A binder at this site on a DciA family protein has to meet several kinds of chemistry at once. A helix presents nonpolar alanine, proline and leucine side chains between positively charged arginines, while the strand beside it offers backbone groups for hydrogen bonding. The binder here is a 120-residue nanobody. All structures and binding outcomes below are computed predictions, not measurements.

Target sequence: MSITLKTPMNMQQAMHGSPMLAQLMRMAEETRACMAVIRPLLPAALRGAVRPGPMQDGTWCLLIAHTAAAAKLRQLAPALLAALRAKGHEVQTLRFKVQPPPDSKIQEKTRWP

Starting nanobody: EVQLLESGGGEVQPGGSLRLSCAASGFTVSDDPMSWYRQAPGKQREWVSVINEDGGIRYAESVKGRFTISRDNAKNTLYLQMSSLRAEDTAVYYCARHRQTEESFTILSWGQGTLVTVKP

Computed backbone of the complex, before any changes:
């Protein structure tokens, strides 16, 4: 008894049924939209130091080049959150992640709202 | 449920004084950092002052020496005493409850705001 048919899986069929891929694409688009809202609000010197990170559950992570830029960004955080809310984005928390050099040092804490 | 209710706004002449109040419910004002913010028409909301849970106080440079933040734990109320008011102080003033760490800034609650108008 031989196998009478091959039924190759369509490449498009394998890619269509992924709700997780669709979710990741929506999150990436939301992150790009949020970055477009805040970028004009940043001083020109700070814009090159800030890159968008992931967003989840009302928390948006910003990737920041160095601690001085992070300190400045923390001063702006309330205005950034207010602008995001005005554009309909549900972001309550900004998370600041510094991208240190490979041998980073402990950074002095800054108390600021 | 957590609520913040501002009051004490109004019209005042340049050089005048006002005291804003923010009555809190659903939490104790000394348990979290509490701040005042303001938003002038057409401008971004900007930070004015903070009092931390340990009593540490900071002010924006534009209001230092003119504004005083305080709290009354018995009344569960945050205050902003404003003096030597100027036209540029015209804004809606908001109180806010927040958390801040080295790695994050979160607004837990905003009040609805109270309008301060400094008439020229």
């Amino acid at each position: 008894m031989s196998i009478t048919l091959k039924t190759p899986m369509n490449m498009q069929q394998a890619m269509h049924g992924s709700p997780m891929l669709a979710q990741l694409m929506r999150m990436a688009e939301e992150t790009r939209a949020c970055m477009a809202v805040i970028r004009p609000l940043l001083p020109a010197a700070l814009r090159g130091a800030v890159r968008p990170g992931p967003m989840q559950d009302g928390t948006w992570c910003l990737l920041i080049a160095h601690t001085a830029a992070a300190a400045k960004l923390r001063q702006l955080a309330p205005a950034l959150l207010a602008a995001l809310r005005a554009k309909g984005h549900e972001v309550q928390t900004l998370r600041f992640k510094v991208q240190p050099p490979p041998d980073s040092k402990i950074q002095e804490k800054t108390r600021w709202p | 449920e957590v609520q913040l209710l501002e009051s004490g706004g109004g019209e005042v002449q340049p050089g005048g004084s006002l005291r804003l109040s923010c009555a809190a419910s659903g939490f104790t004002v000394s348990d979290d950092p509490m701040s005042w913010y303001r938003q002038a028409p057409g401008k971004q909301r900007e930070w004015v002052s903070v009092i931390n849970e340990d009593g540490g106080i900071r002010y924006a440079e534009s209001v230092k020496g003119r504004f005083t933040i305080s709290r009354d734990n018995a009344k569960n109320t945050l205050y902003l005493q404003m003096s030597s008011l100027r036209a540029e102080d015209t804004a809606v003033y908001y109180c806010a409850r927040h958390r801040q760490t080295e790695e994050s800034f979160t607004i837990l609650s905003w009040g609805q705001g109270t309008l301060v108008t400094v008439k020229p």

Numbering runs sequentially along each chain, without an antibody scheme. At the start, the binder's CDR3 loop pairs with the backbone of target Gln92, Leu94 and Phe96, and its Phe105 lies between helix and strand. Each mutant is made from, and compared with, the parent sequence, meaning the best nanobody so far.

## Mutant 1: position 103

With aspartate in place of Glu103, the mutant scores below the parent sequence. Either residue forms a backbone hydrogen bond with target Phe96, and aspartate adds a salt bridge to target Arg95. That looks favorable, so the contacts do not explain the drop.

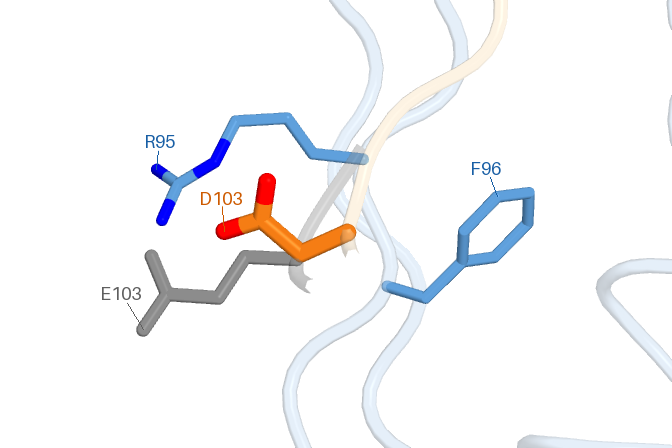
Aspartate (orange) in place of Glu103 (gray), with target Arg95 and Phe96 (blue). The close-ups each come from a single predicted structure, whose polar contacts are dashed; a bond that most other predictions lack is treated as absent in the text.

## Mutant 2: position 107

Leucine in place of Ile107 is expected to enhance affinity and is carried forward. The side chain trades target Leu81 for Arg85, while the backbone keeps its pairing with target Gln92 and gains a further hydrogen bond to it.

The whole pose shifts too: framework Gln44 and Trp47 meet target Ala86 and Ala79 respectively, and framework Arg45 leaves target Ala82. The benefit may lie partly in this reseating.

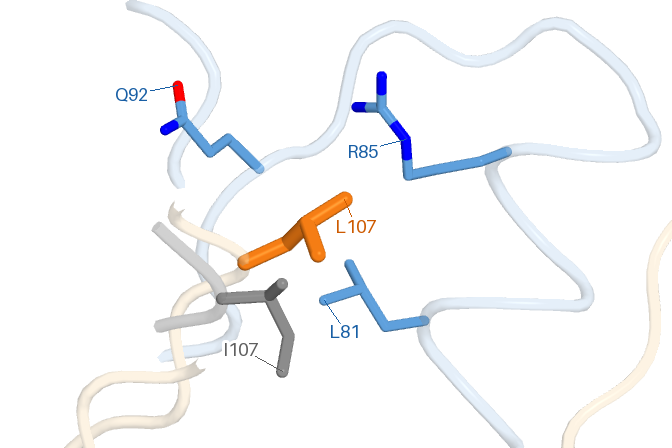
Leucine in place of Ile107, with target Leu81, Arg85 and Gln92.

## Mutant 3: position 105

Serine in place of Phe105 is inferior by the score. The ring rests against target Ala77, Pro78, Leu81 and Phe96, whereas serine retains only the Phe96 contact and the backbone bond to target Leu94. Binder Trp47 also moves from target Pro78 to Ala82, and binder Arg58 loses target Gln75. A small polar group probably leaves this hydrophobic patch poorly covered.

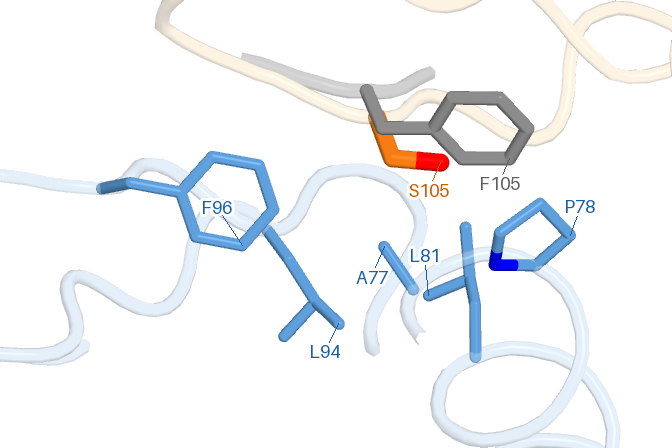
Serine in place of Phe105, with target Ala77, Pro78, Leu81, Leu94 and Phe96.

## Mutant 4: position 107

Arginine in place of Leu107 scores far below the parent sequence. Leucine lies along target Arg85 and bonds through its backbone to target Gln92, but the mutant cannot be placed reliably on the target. Repulsion between the arginines is a plausible cause.

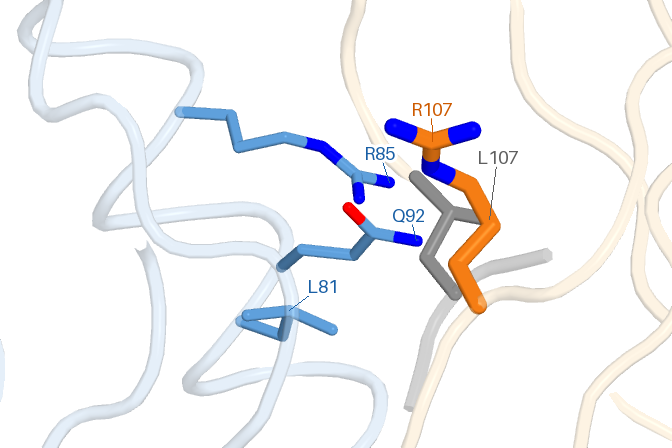
Arginine in place of Leu107, with target Leu81, Arg85 and Gln92.

## Mutant 5: positions 104 and 106

Valine in place of Ser104, with glutamine in place of Thr106, is expected to reduce affinity. Valine, like serine, only grazes the target strand. Glutamine still touches target Thr93 but lacks threonine's hydrogen bond to it and its contact with target Gln92, and binder Leu107 loses a bond to Gln92 as well. The losses suggest that compact threonine fits better here, though neither change is tested alone.

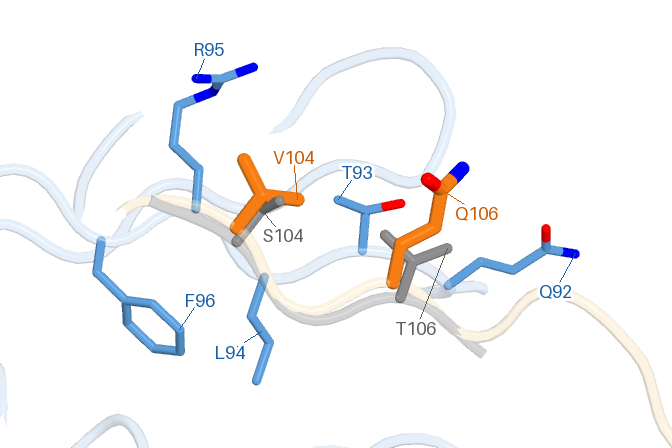
Glutamine in place of Thr106 and valine in place of Ser104, with target Gln92 through Phe96.

## Mutant 6: positions 102 and 105

The mutant with aspartate in place of Glu102 and histidine in place of Phe105 scores below the parent sequence. Residue 102 keeps its backbone bond to target Arg74. Histidine preserves most of the phenyl ring's contacts but misses target Leu81, and binder Leu107 parts from target Arg85. A smaller, more polar ring may suit the patch less well, although aspartate could share the cost.

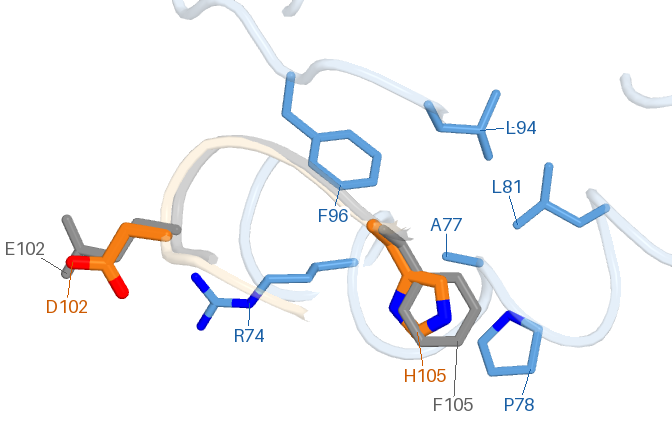
Histidine in place of Phe105 and aspartate in place of Glu102, with target Arg74, Pro78, Leu81 and Phe96.

## Mutant 7: positions 52 and 54

Phenylalanine in place of Asn52 and glycine in place of Asp54 together score above the parent sequence, and both are kept. Neither original CDR2 residue has a lasting contact with the target, nor does the glycine. The new ring, however, settles against target Gln75 and Pro78. Aromatic faces pack well on proline, making this a plausible source of the gain, but glycine's share cannot be separated.

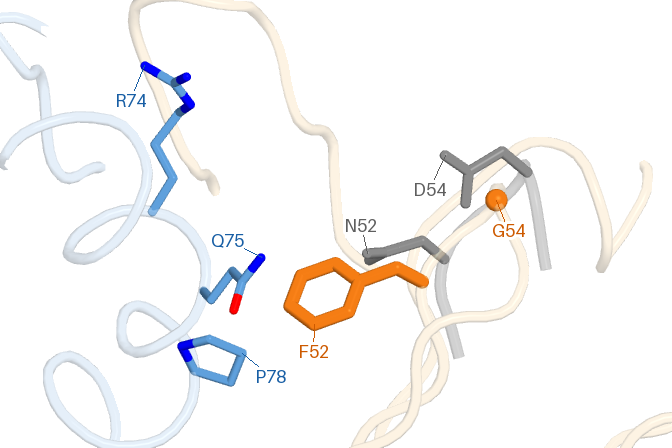
Phenylalanine in place of Asn52 and glycine in place of Asp54, with target Arg74, Gln75 and Pro78.

## Mutant 8: positions 102 and 105

Glutamine in place of Glu102, combined with tryptophan in place of Phe105, is expected to reduce affinity sharply. The backbone bond from 102 to target Arg74 survives, and tryptophan touches the same residues as phenylalanine, so the contacts offer no explanation. Crowding by the larger ring and loss of negative charge near an arginine are both possibilities.

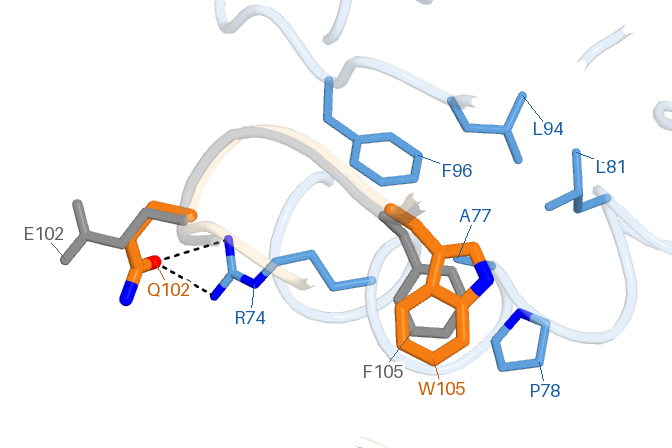
Tryptophan in place of Phe105 and glutamine in place of Glu102, with target Arg74, Pro78, Leu81 and Phe96.

## Mutant 9: position 58

By the score, histidine in place of Arg58 is inferior. Both side chains reach from CDR2 to target Gln75, so no lost contact accounts for this. The long, flexible arginine may simply conform better to the helix surface.

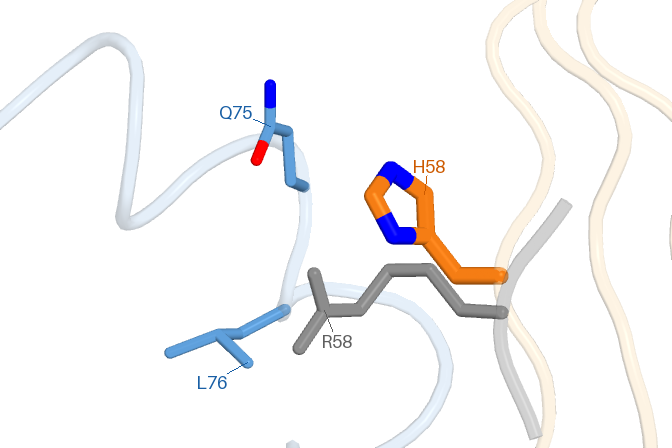
Histidine in place of Arg58, with target Gln75 and Leu76.

## Mutant 10: positions 56 and 100

Serine in place of Gly56, with aspartate in place of Gln100, is expected to enhance affinity, and both join the parent sequence. Residue 56 has no stable target contact in either form. Where glutamine merely brushes target Arg74, aspartate lies against it and forms a salt bridge, while binder Glu102 gives up its backbone bond to that arginine. The charge pair probably outweighs this loss, though serine may contribute indirectly.

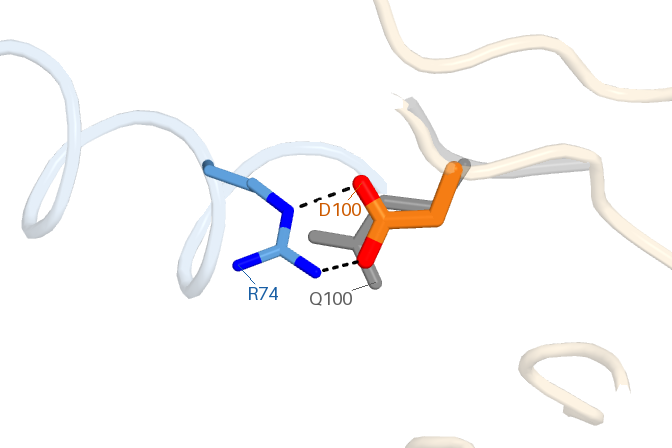
Aspartate in place of Gln100, with target Arg74.

## Mutant 11: positions 58 and 100

With glutamine in place of Arg58 and isoleucine in place of Asp100, the mutant is far inferior by the score. The new residues still touch target Gln75 and Arg74 respectively, but isoleucine cannot form the salt bridge. Binder Glu102 regains its backbone bond to Arg74, apparently too little to compensate. This mutant alone cannot divide the cost between the changes.

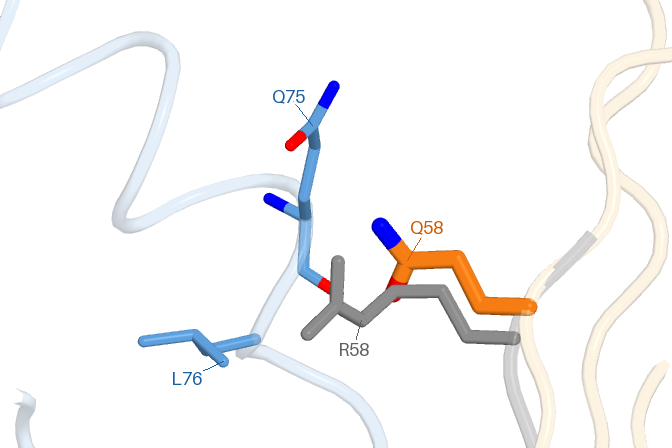
Glutamine in place of Arg58, with target Gln75 and Leu76.

## Mutant 12: positions 53 and 104

Aspartate in place of Glu53 and phenylalanine in place of Ser104 score about level with the parent sequence and are not adopted. Residue 53 remains without a steady partner. Unlike serine, the ring makes firm contact with target Thr59, Thr93 and Arg95, and binder Glu103 gains packing and a salt bridge with Arg95. Here, a broader interface brings no net predicted benefit.

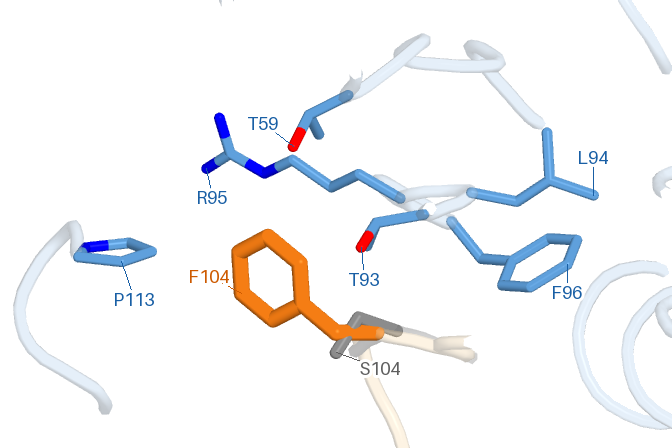
Phenylalanine in place of Ser104, with target Thr59, Thr93 through Phe96, and Pro113.

## Mutant 13: position 52

Isoleucine in place of Phe52 is expected to reduce affinity greatly. The contacts with target Gln75 and Pro78 disappear, and isoleucine finds no lasting substitute. Because this is a single change, it suggests that hydrophobicity is not enough and that the ring's reach and flat face matter.

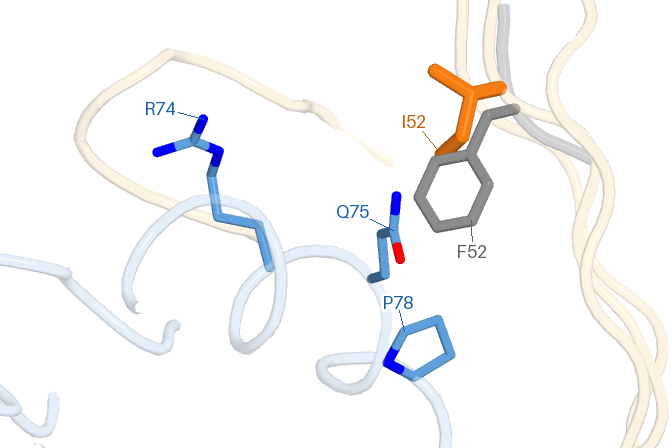
Isoleucine in place of Phe52, with target Arg74, Gln75 and Pro78.

## Mutant 14: positions 103 and 105

Aspartate in place of Glu103, together with proline in place of Phe105, scores far below the parent sequence. The original residues pair with the backbone of target Phe96 and Leu94, whereas the mutant yields no trustworthy binding geometry. Proline lacks both an aromatic ring and a backbone amide hydrogen, so it could disrupt packing and strand pairing at once, though its effect is not isolated.

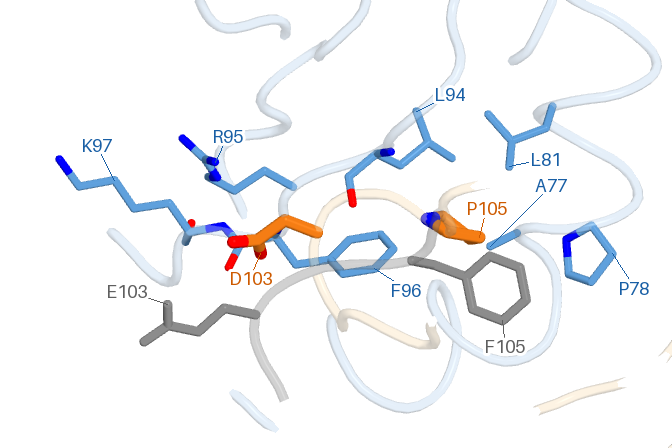
Proline in place of Phe105 and aspartate in place of Glu103, overlaid on the parent's pose, with target Pro78, Leu81, Leu94, Arg95 and Phe96.

## Mutant 15: position 108

Isoleucine in place of Leu108 is expected to leave affinity about unchanged, and leucine stays. Leucine only skims target Gln92, and isoleucine has no persistent contact, so there seems little to lose in this exchange at the rim.

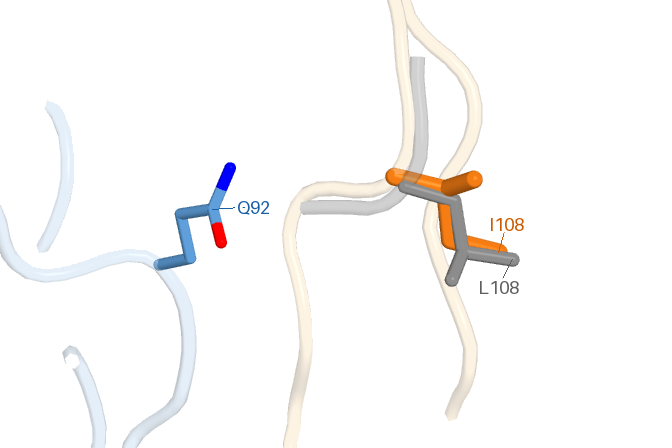
Isoleucine in place of Leu108, with target Gln92.

## Mutant 16: positions 52 and 105

Leucine in place of Phe52 and tyrosine in place of Phe105 make a mutant that is much inferior by the score. Leucine, like isoleucine, fails to hold target Gln75 and Pro78. Tyrosine keeps the contacts of Phe105 but brings a hydroxyl to a nonpolar patch. Elsewhere, binder Tyr37 loses its hydrogen bond to the backbone of target Pro78, binder Thr106 leaves target Gln92, and binder Trp47 gains target Ala82. Either change could contribute to the drop.

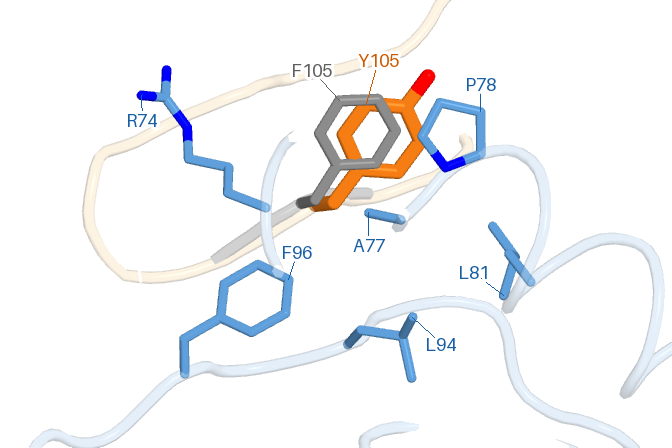
Tyrosine in place of Phe105, with target Ala77, Pro78, Leu81, Leu94 and Phe96.

## Mutant 17: position 100

Isoleucine in place of Asp100, now on its own, scores below the parent sequence. Again it touches target Arg74 without a salt bridge, and the backbone bond from binder Glu102 returns. This supports a role for the negative charge. The fall is smaller than in mutant 11, implying that glutamine in place of Arg58 adds a cost there.

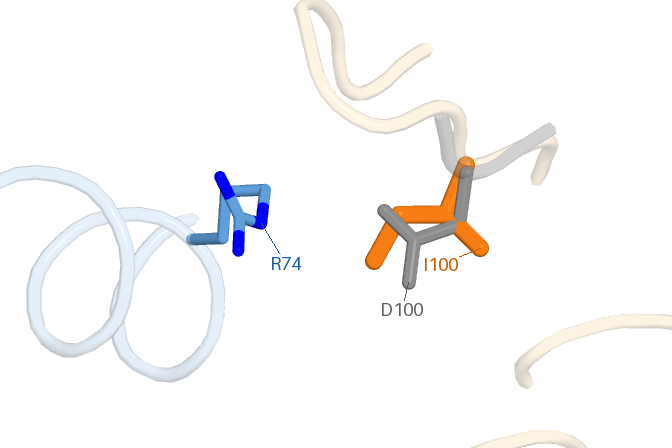
Isoleucine in place of Asp100, with target Arg74.

## Mutant 18: positions 52 and 103

Methionine in place of Phe52, with tyrosine in place of Glu103, is expected to reduce affinity steeply. Methionine loses the ring's hold on target Gln75 and Pro78. Tyrosine maintains the backbone bond with target Phe96, and framework Gln44 picks up target Lys87. The result fits a preference for a ring at 52, although tyrosine may carry its own penalty.

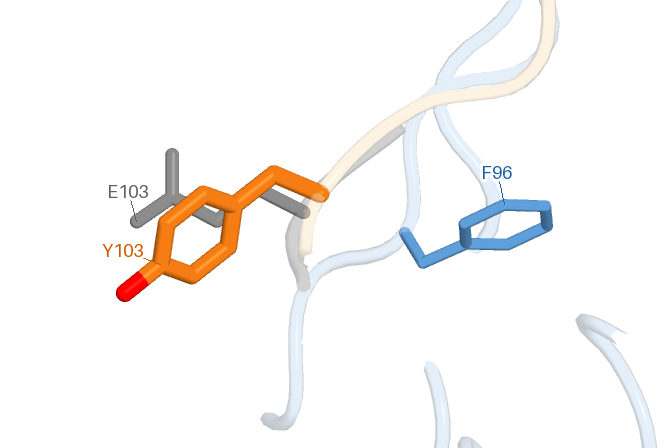
Tyrosine in place of Glu103, with target Phe96.

## Mutant 19: positions 103 and 107

With aspartate in place of Glu103 and isoleucine in place of Leu107, the mutant scores on a par with the parent sequence, which is retained. Aspartate again adds a salt bridge to target Arg95. Isoleucine returns from target Arg85 to Leu81 and loses the extra bond to target Gln92, which binder Thr106 also stops touching. Each residue is the less favored choice in an earlier comparison, so these preferences seem to depend on the surrounding sequence.

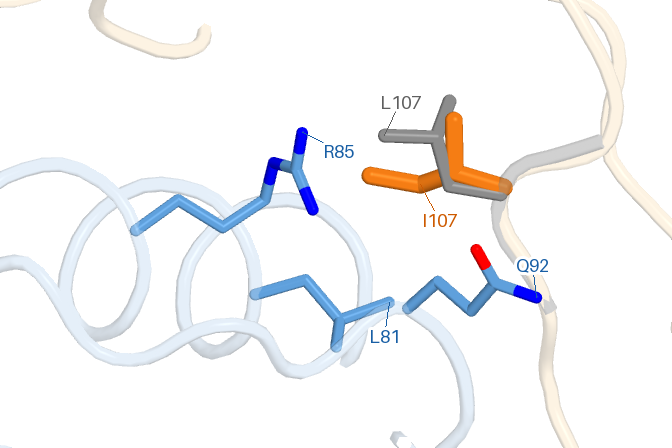
Isoleucine in place of Leu107, with target Leu81, Arg85 and Gln92.

## What this target wants

The best design is mutant 10, which scores far above the start and has a confidently predicted interface. It carries Phe52, Gly54, Ser56, Asp100 and Leu107 as its changes.

Final nanobody: EVQLLESGGGEVQPGGSLRLSCAASGFTVSDDPMSWYRQAPGKQREWVSVIFEGGSIRYAESVKGRFTISRDNAKNTLYLQMSSLRAEDTAVYYCARHRDTEESFTLLSWGQGTLVTVKP

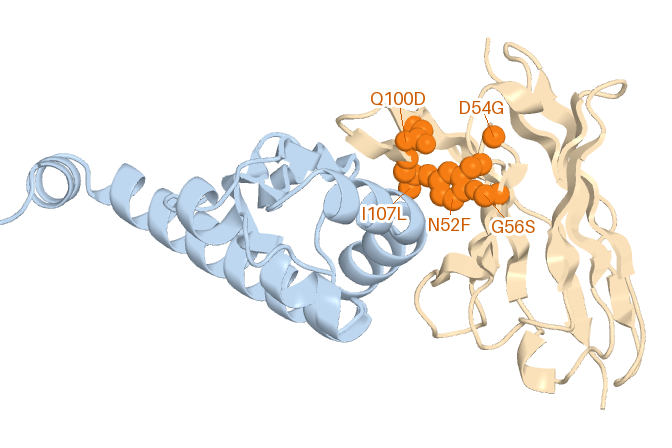
The whole final complex, with the target pale blue, the binder pale orange and side chains that differ from the start as orange spheres.

Along the target strand, the predictions favor a CDR3 that pairs backbone to backbone, with phenylalanine at 105 covering the hydrophobic patch and threonine at 106 hydrogen bonding to target Thr93. Binder position 107 suits an aliphatic residue, with leucine's edge over isoleucine depending on context.

Along the helix, they favor phenylalanine at binder position 52 against target Gln75 and Pro78, aspartate at 100 opposite target Arg74, and arginine at 58 beside target Gln75. Binder Tyr37, Gln44, Trp47 and Val50 complete this face but remain untested, while Gly54 and Ser56 have no demonstrated value of their own.

The predictions argue against arginine at binder position 107, nonaromatic side chains at 52 and removal of the charge at 100. Every mutant that replaces Phe105 also scores lower, although only serine is tested alone. Extra contacts with target Arg95 bring no predicted gain, so preserving the two phenyl rings, the strand pairing and the salt bridge to target Arg74 comes first.